# Tuning a minibinder against a DUF1499 protein

The target is a DUF1499 domain-containing protein from Rhodobacterales.

Target sequence: MIAGLGAGLAAAGVVAYVRLAPVDPARWHRPPPQQVHGDAGTVQGAVRDFAGVSLEQMDRIARAWPRTRPIAGSPGEGLVTYESRSAWIGFPDYTTLQAVPGGVRAHARQRFGRSDLGVNQARLDAWAAQLAGDR

Starting minibinder: SKKEKIAKLMKQMMAEIKQALLEVGKEFLEEVEEAEEESGEPLTPDQLEELVDKLVTKLKDKIHKIQEKYKKKARNQ

Co-folded model of the target and the binder:
């Protein structure tokens, strides 16, 4: 009984930390890394170039996406960073979009944990599908 | 009905996710006790952050496996 209460309090503490830990915008609001040969395999999360779209188009998709909000920047500044949270626990992920010649470059990655289990790549793929449907 | 069966599966999935969270909480306590017993000192903030990061990694993996299990069950309805 006491051991079970301790495990429950510890679990609640971990969840509270995940949900409430302050975000430092300067850590996350940074230009996406350029995709160069050999470098993509060392990048946390997912990096993707979206050709033929504007940052304003992608900003609309990101702001409408479930549990997603901007935390820094704007389309007019050419760089925007968003926080997305998972439905249950609330694990935060950050996506930065940069206007580049010919389109938008994105970097989406998790805040906590050593792997995102493909969640950020899946989100960027879903945004690509949304862009195709919008056209 | 298929809708009632799927709703029941979602409730079962939620229960398994809650259990995974409790298992992570138990593992947290066990790893803290083991580390402090071995070193004779409380965890430093850096050691605590590493442990939390490790446990979040495990929790995400458990949740993913549970979700995949219930996706398969829902398809078999």
């Amino acid at each position: 009984m006491i051991a079970g209460l301790g495990a429950g309090l510890a679990a609640a503490g971990v969840v509270a930390y995940v949900r409430l830990a302050p975000v430092d915008p300067a850590r996350w609001h940074r230009p996406p890394p350029q995709q160069v040969h050999g470098d993509a395999g060392t990048v946390q999360g997912a990096v993707r170039d979206f050709a033929g779209v504007s940052l304003e188009q992608m900003d609309r998709i990101a702001r409408a996406w479930p549990r997603t909000r901007p935390i820094a920047g704007s389309p007019g500044e050419g760089l925007v960073t968003y926080e997305s949270r998972s439905a249950w626990i609330g694990f935060p992920d950050y996506t930065t979009l940069q206007a580049v010649p010919g389109g938008v470059r994105a970097h989406a990655r998790q805040r906590f944990g050593r792997s995102d289990l493909g969640v950020n790549q899946a989100r960027l793929d879903a945004w690509a599908a949304q862009l195709a449907g919008d056209r | 009905s298929k809708k009632e069966k799927i709703a029941k599966l979602m409730k079962q999935m939620m229960a398994e996710i809650k259990q995974a969270l409790l298992e992570v909480g138990k593992e947290f306590l066990e790893e803290v006790e083991e580390a402090e017993e071995e070193s004779g000192e409380p965890l430093t903030p850096d050691q605590l952050e590493e442990l939390v990061d490790k446990l979040v990694t495990k929790l995400k993996d458990k949740i993913h496996k549970i979700q995949e299990k219930y996706k398969k069950k829902a398809r078999n309805q």

All structures and binding effects described here are computed predictions; none were measured.

## The binder's first helix and the target's Trp88

Q: The binder's Leu21 rests on target Ala11 and Val15, Gly25 grazes target Ala7, Ala10 and Ala11, and Ile63 brushes target Ile89 and Phe91. Does the Leu21Phe, Gly25Ala, Ile63Phe variant bind worse than the starting design, our baseline?

A: Yes, it is predicted to be far worse, and the baseline stays. The variant cannot be placed on the target with confidence. Every substitution adds bulk, so crowding is plausible, but no single one can be blamed.

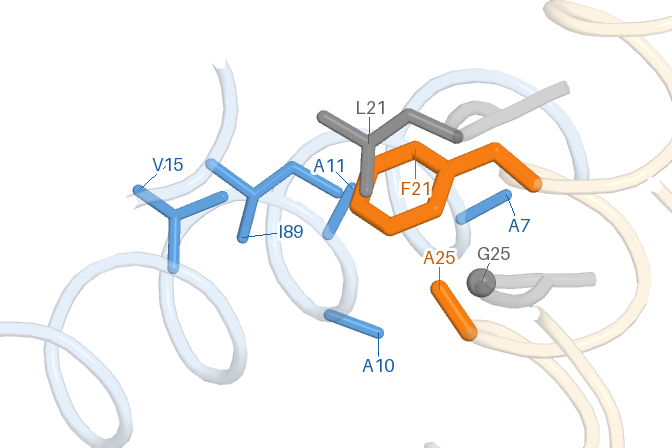
Leu21Phe and Gly25Ala near target Ala7, Ala10, Ala11 and Val15, with old side chains gray, new ones orange and target residues blue. Only one of the repeated predictions is pictured each time, with dashes for its possible hydrogen bonds; a bond that most other predictions lack is treated as absent in the text.

Q: Binder Ile17 lies against target Trp88. Tell me if Ile17Lys compromises binding.

A: It doesn't; predicted binding strengthens greatly, making this the baseline. Lys17 still lies on Trp88, binder Leu21 and Ile63 join it, and binder Asp53 gains a salt bridge to target Arg114. Lysine may suit tryptophan because its carbon chain can cover the ring while its charged tip stays near water.

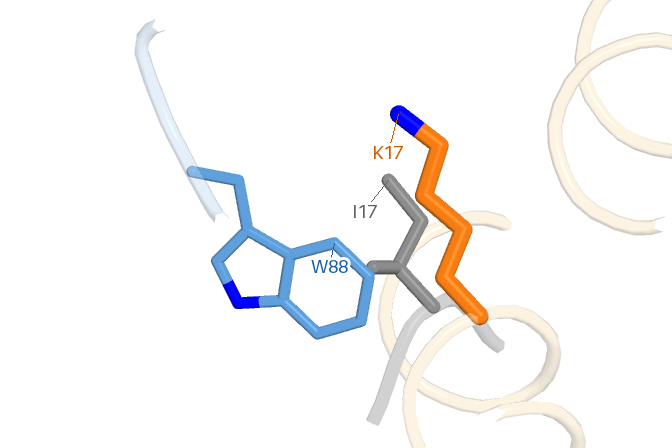
Ile17Lys beside target Trp88.

Q: Binder Leu21 now touches target Ala11, Val15 and Trp88, Gly25 skims the target's alanines, and Phe28 covers target Ala10 and Val14. What do Leu21Ile, Gly25Tyr and Phe28Ala do to affinity?

A: They lower predicted affinity sharply and are dropped. Ile21 keeps only Trp88, Tyr25 hardly engages, and Ala28 just grazes Val14. The Asp53 salt bridge also goes, as does binder Leu59's contact with target Phe91. Thinner hydrophobic cover of the target helix probably contributes.

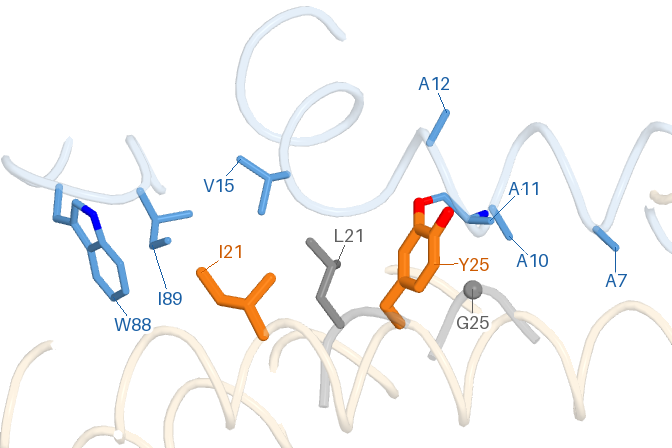
Leu21Ile and Gly25Tyr near target Ala10, Ala11, Val15 and Trp88.

Q: Binder Met14 and Lys17 both touch target Trp88, while Lys54 has no lasting partner. Claim: the Met14Thr, Lys17Leu, Lys54Ala variant and the baseline bind about equally. True or false?

A: False; the variant is predicted to bind worse and is set aside. Leu17 still reaches Trp88, but the short Thr14 does not, and Ala54 only brushes target Arg114, which loses its bridge to binder Asp53. Either substitution beside the tryptophan could be responsible.

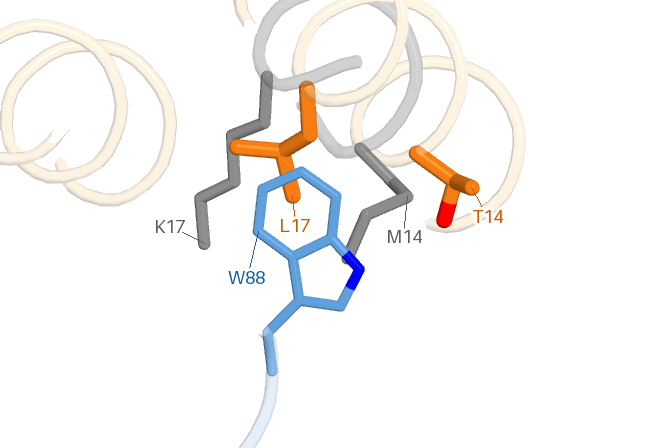
Lys17Leu and Met14Thr around target Trp88.

## Around the target's Arg114 and Trp88

Q: Binder Asp53 hydrogen-bonds to the backbone of target Gly113 and pairs with target Arg114. Would you expect Asp53Tyr to loosen the binder's hold?

A: Yes, the modelled hold loosens, so aspartate stays. Tyr53 keeps the hydrogen bond and spreads over target Phe112, Gly113 and Arg114, but a neutral ring cannot form the salt bridge. The extra packing apparently fails to replace the charge pairing.

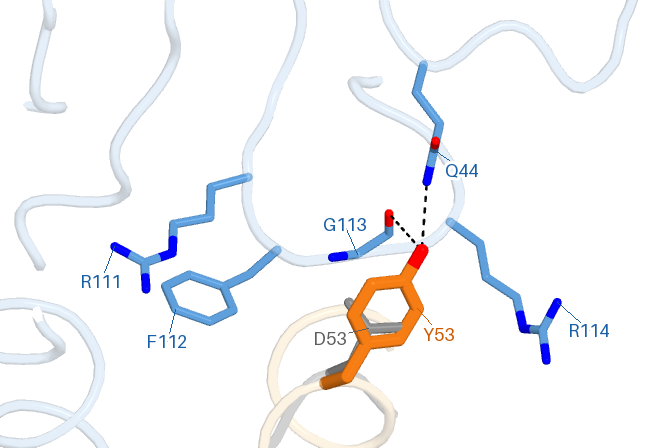
Asp53Tyr against target Phe112, Gly113 and Arg114.

Q: Binder Met14 and Lys17 sit on target Trp88. Tell me whether Met14Phe with Lys17Leu leaves binding better or worse than the baseline.

A: Worse, by prediction, and neither is kept. Leu17 touches Trp88, but Phe14 finds no stable contact, and target Arg114 pairs with binder Glu50 instead of Asp53. Both Leu17 variants also replace Met14, so the cost of losing each residue cannot be separated.

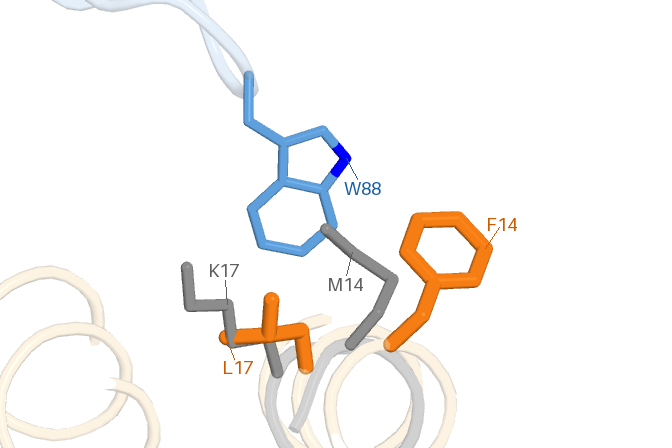
Lys17Leu and Met14Phe around target Trp88.

## The binder's second helix

Q: Binder Val52 nestles against target Tyr17 and Phe112, while Lys58 makes no lasting contact. Does the Val52Ile, Lys58Val variant bind worse than the baseline?

A: No, it is predicted to bind better and becomes the baseline. Ile52 keeps both partners and also reaches target Val14, while Val58 stays clear of the target. The extra carbon probably fills hydrophobic space, though an indirect effect of Val58 remains possible.

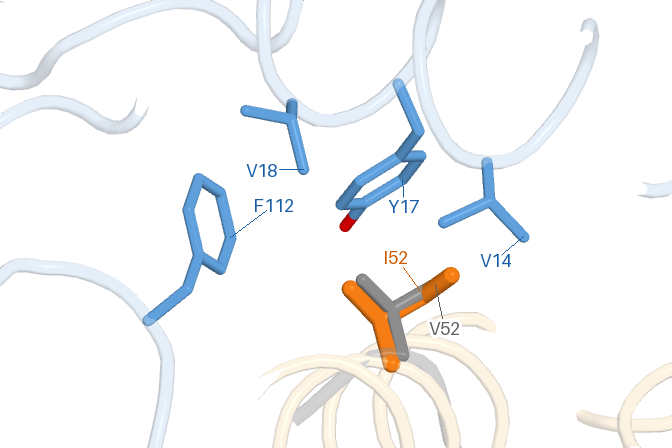
Val52Ile among target Val14, Tyr17, Val18 and Phe112.

Q: Binder Thr57 hydrogen-bonds to target Arg114's backbone. Lys60 lies on target Phe91 and bonds to target Gln110 and the Phe112 backbone, and His64 touches target Leu117. Tell me if Thr57Gly, Lys60His and His64Leu compromise binding.

A: They don't; computed binding strengthens, and all three carry forward. Gly57 gives up its hydrogen bond, His60 packs against Phe91 and Gln110 while keeping the Phe112 bond, and Leu64 covers target Asp116 and Leu117. Elsewhere, binder Lys18 reaches target Trp88 and Asp53 bonds to target Tyr17, though binder Phe28 leaves target Val14. The loop may prefer this more hydrophobic partner, but the credit belongs to the set.

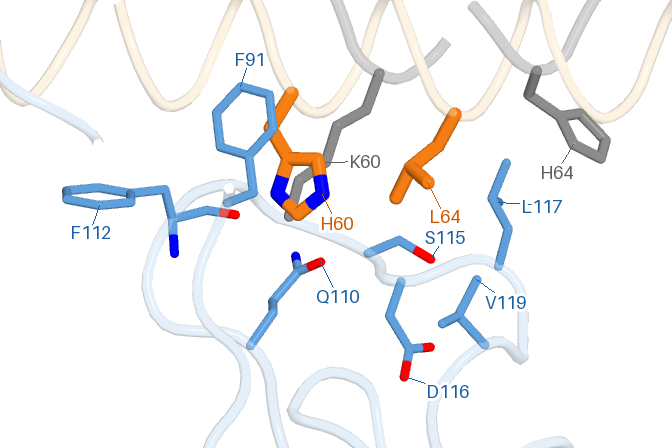
Lys60His and His64Leu near target Phe91, Gln110, Phe112, Asp116 and Leu117.

Q: Binder Met14 touches target Trp88, Glu49 hydrogen-bonds to target Tyr17, and Ile52 meets target Val14 and Tyr17. What do Met14Phe, Glu49Leu and Ile52Phe do to affinity?

A: Predicted affinity falls steeply, and the baseline holds. Phe14 again misses Trp88, and binder Ile63 loses it too. Leu49 touches Tyr17 without a hydrogen bond, while Phe52 extends to target Gly13. That ring may be too bulky, although the other losses could matter as much.

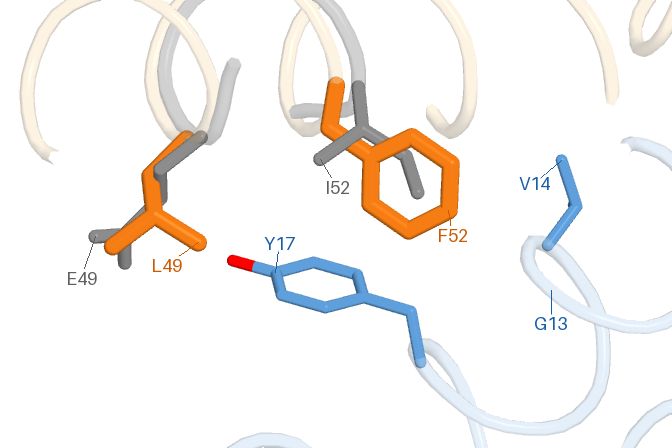
Ile52Phe and Glu49Leu facing target Gly13, Val14 and Tyr17.

Q: Binder Ile52 contacts target Val14 and Tyr17, and Val56 contacts target Tyr17, Val18, Phe91 and Phe112. Claim: the Ile52Leu, Val56Ala variant and the baseline bind about equally. True or false?

A: False; the variant is predicted to bind better and takes over as baseline. Leu52 keeps the same partners, Ala56 retains only Phe112, and Glu49's hydrogen bond disappears. However, binder Phe28 regains target Val14, Leu29 reaches target Ala7, and Ile63 meets target Ile89. A smaller residue at 56 may let both helices settle closer.

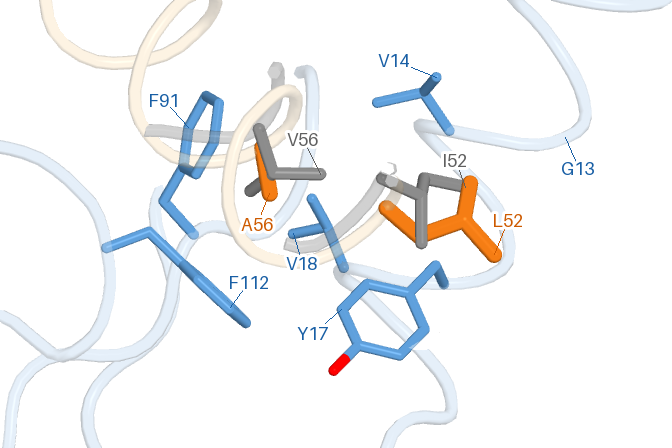
Val56Ala and Ile52Leu near target Val14, Tyr17, Val18, Phe91 and Phe112.

## Along the edges of the interface

Q: Binder Leu29 covers target Gly6, Ala7 and Ala10. Would you expect Leu29Ala to loosen the hold?

A: No, the predicted hold is about the same, and the baseline keeps leucine. Ala29 merely grazes Ala10, so this peripheral packing seems to contribute little.

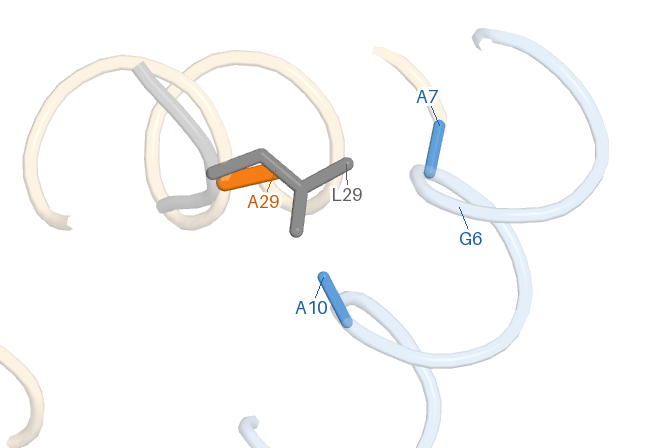
Leu29Ala beside target Gly6, Ala7 and Ala10.

Q: Binder Lys18 leans on target Trp88, Leu22 skims target Ala7 and Gly8, and Val24 touches target Val14. Tell me whether Lys18Arg, Leu22Ser and Val24Ile leave binding better or worse.

A: Neither; computed binding looks about equal, and the baseline is unchanged. Arg18 and Ile24 keep their predecessors' partners, as expected of similar side chains, while Ser22 gives up only a faint contact.

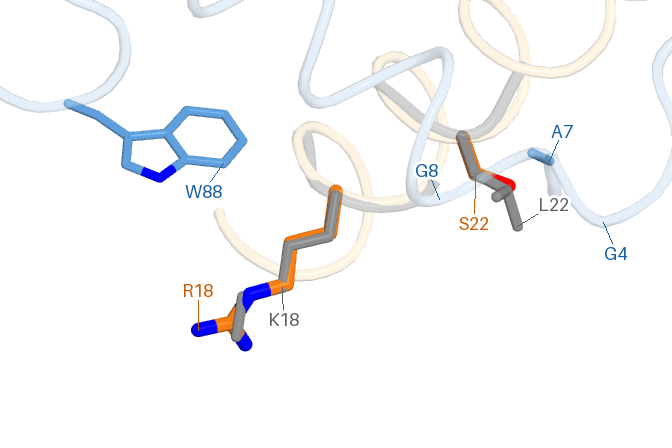
Lys18Arg and Leu22Ser near target Ala7, Gly8 and Trp88.

Q: Binder Asp61 rests on target Gly113 and holds target Arg114 through a salt bridge and a backbone hydrogen bond. Does the Asp61Gly variant bind worse than the baseline?

A: No, it is predicted to be roughly equivalent, and Asp61 remains. Gly61 has no stable contact at all. Perhaps the polar bonds barely repay the cost of shedding water; the contacts alone don't explain the result.

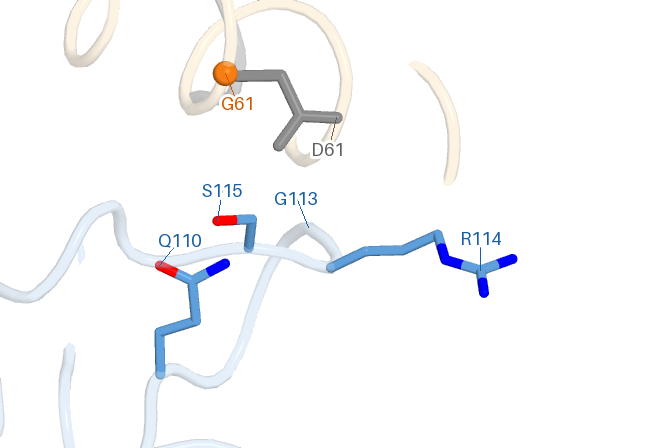
Asp61Gly beside target Gly113 and Arg114.

## Facing the target's Val14 and Phe112

Q: Binder Lys18 touches target Trp88, Leu52 meets target Val14 and Tyr17, and Ala56 sits on target Phe112. Tell me if Lys18Ile, Leu52Met and Ala56Tyr compromise binding.

A: Yes, predicted binding suffers badly, and the variant is discarded. Ile18 and Met52 keep the same partners, while Tyr56 adds target Val14 and Val18. Binder Phe28 loses target Ala10 and Val14, and Leu29 loses target Ala7. The tyrosine may act as a wedge, though it is not tested alone.

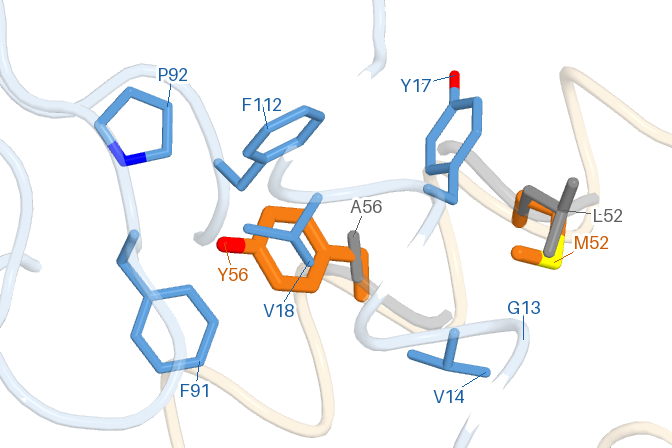
Ala56Tyr and Leu52Met among target Val14, Tyr17, Val18 and Phe112.

Q: Binder Ala56 touches only target Phe112. What does Ala56Leu alone do to affinity?

A: It lowers predicted affinity, so alanine stays. Leu56 adds target Val14, Tyr17, Val18 and Phe91, but binder Val24 and Phe28 lose their hold on the target helix. This supports the wedge idea: bulk here seems to buy local contacts at the expense of the binder's first helix.

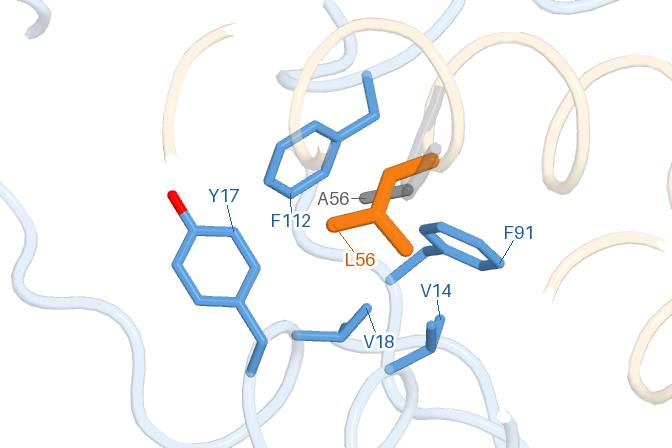
Ala56Leu among target Val14, Tyr17, Val18, Phe91 and Phe112.

## The target's strands and neighboring loops

Q: Binder His60 touches target Phe91 and Gln110 and bonds to the Phe112 backbone, while Ile63 lies on target Trp88 and Ile89. Claim: the His60Arg, Ile63Val variant and the baseline bind about equally. True or false?

A: True, about equally in the prediction, so the baseline stands. Arg60 lies on Phe91 and Phe112, trading the backbone bond for a salt bridge to target Asp93. Val63 only brushes Trp88 and Phe91. Gains and losses may cancel.

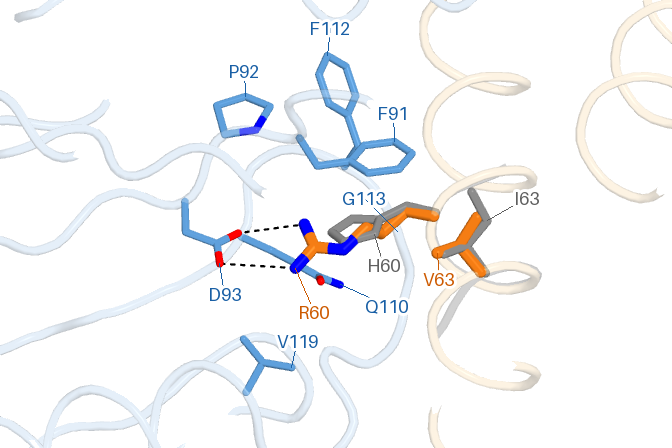
His60Arg and Ile63Val near target Phe91, Asp93, Gln110 and Phe112.

Q: Binder Asp61 touches target Gly113 and pairs with target Arg114. Would you expect Asp61His to loosen the hold?

A: No, the modelled hold is essentially unchanged, and histidine is not adopted. His61 only skims target Ser115 and Leu117, while binder Lys65 comes to rest on Leu117. As with glycine, this salt bridge appears dispensable.

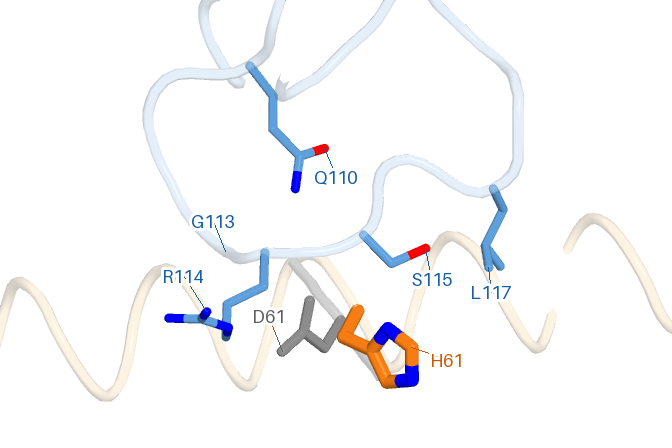
Asp61His near target Arg114, Ser115 and Leu117.

## What this target wants from a binder

The best design carries Ile17Lys, Val52Leu, Val56Ala, Thr57Gly, Lys58Val, Lys60His and His64Leu. Its interface is modelled with confidence, and it is predicted to bind far better than the starting design.

Final sequence: SKKEKIAKLMKQMMAEKKQALLEVGKEFLEEVEEAEEESGEPLTPDQLEELLDKLAGVLHDKILKIQEKYKKKARNQ

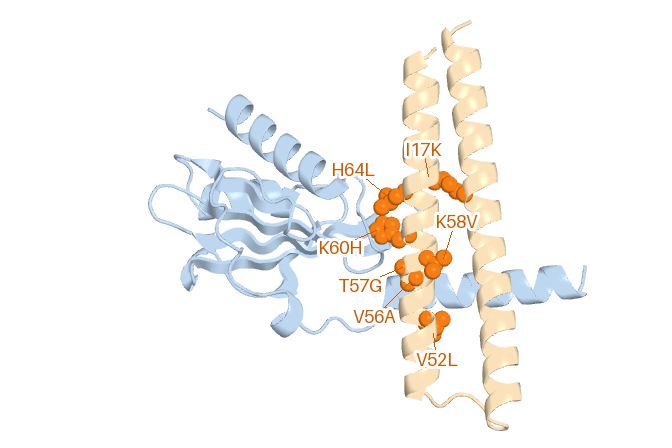
The final complex, with the target pale blue, the binder pale orange and side chains that differ from the start as orange spheres.

The predictions favor long, flexible side chains around target Trp88: binder Met14, Lys18 and especially Lys17, the clearest single gain. Along the target helix, they favor hydrophobic cover from binder Leu21 and Phe28, and leucine or isoleucine at 52, with alanine at 56 leaving room. Binder Asp53 fares better than tyrosine and finishes hydrogen-bonded to target Tyr17. His60 and Leu64, introduced with Gly57, suit the surface from target Phe91 to Leu117.

Binder positions 29 and 61 look tolerant despite their contacts. The predictions argue against bulk at 56 and, less directly because the substitutions came in groups, against replacing Met14 or putting aromatic rings at 21, 25, 52 or 63.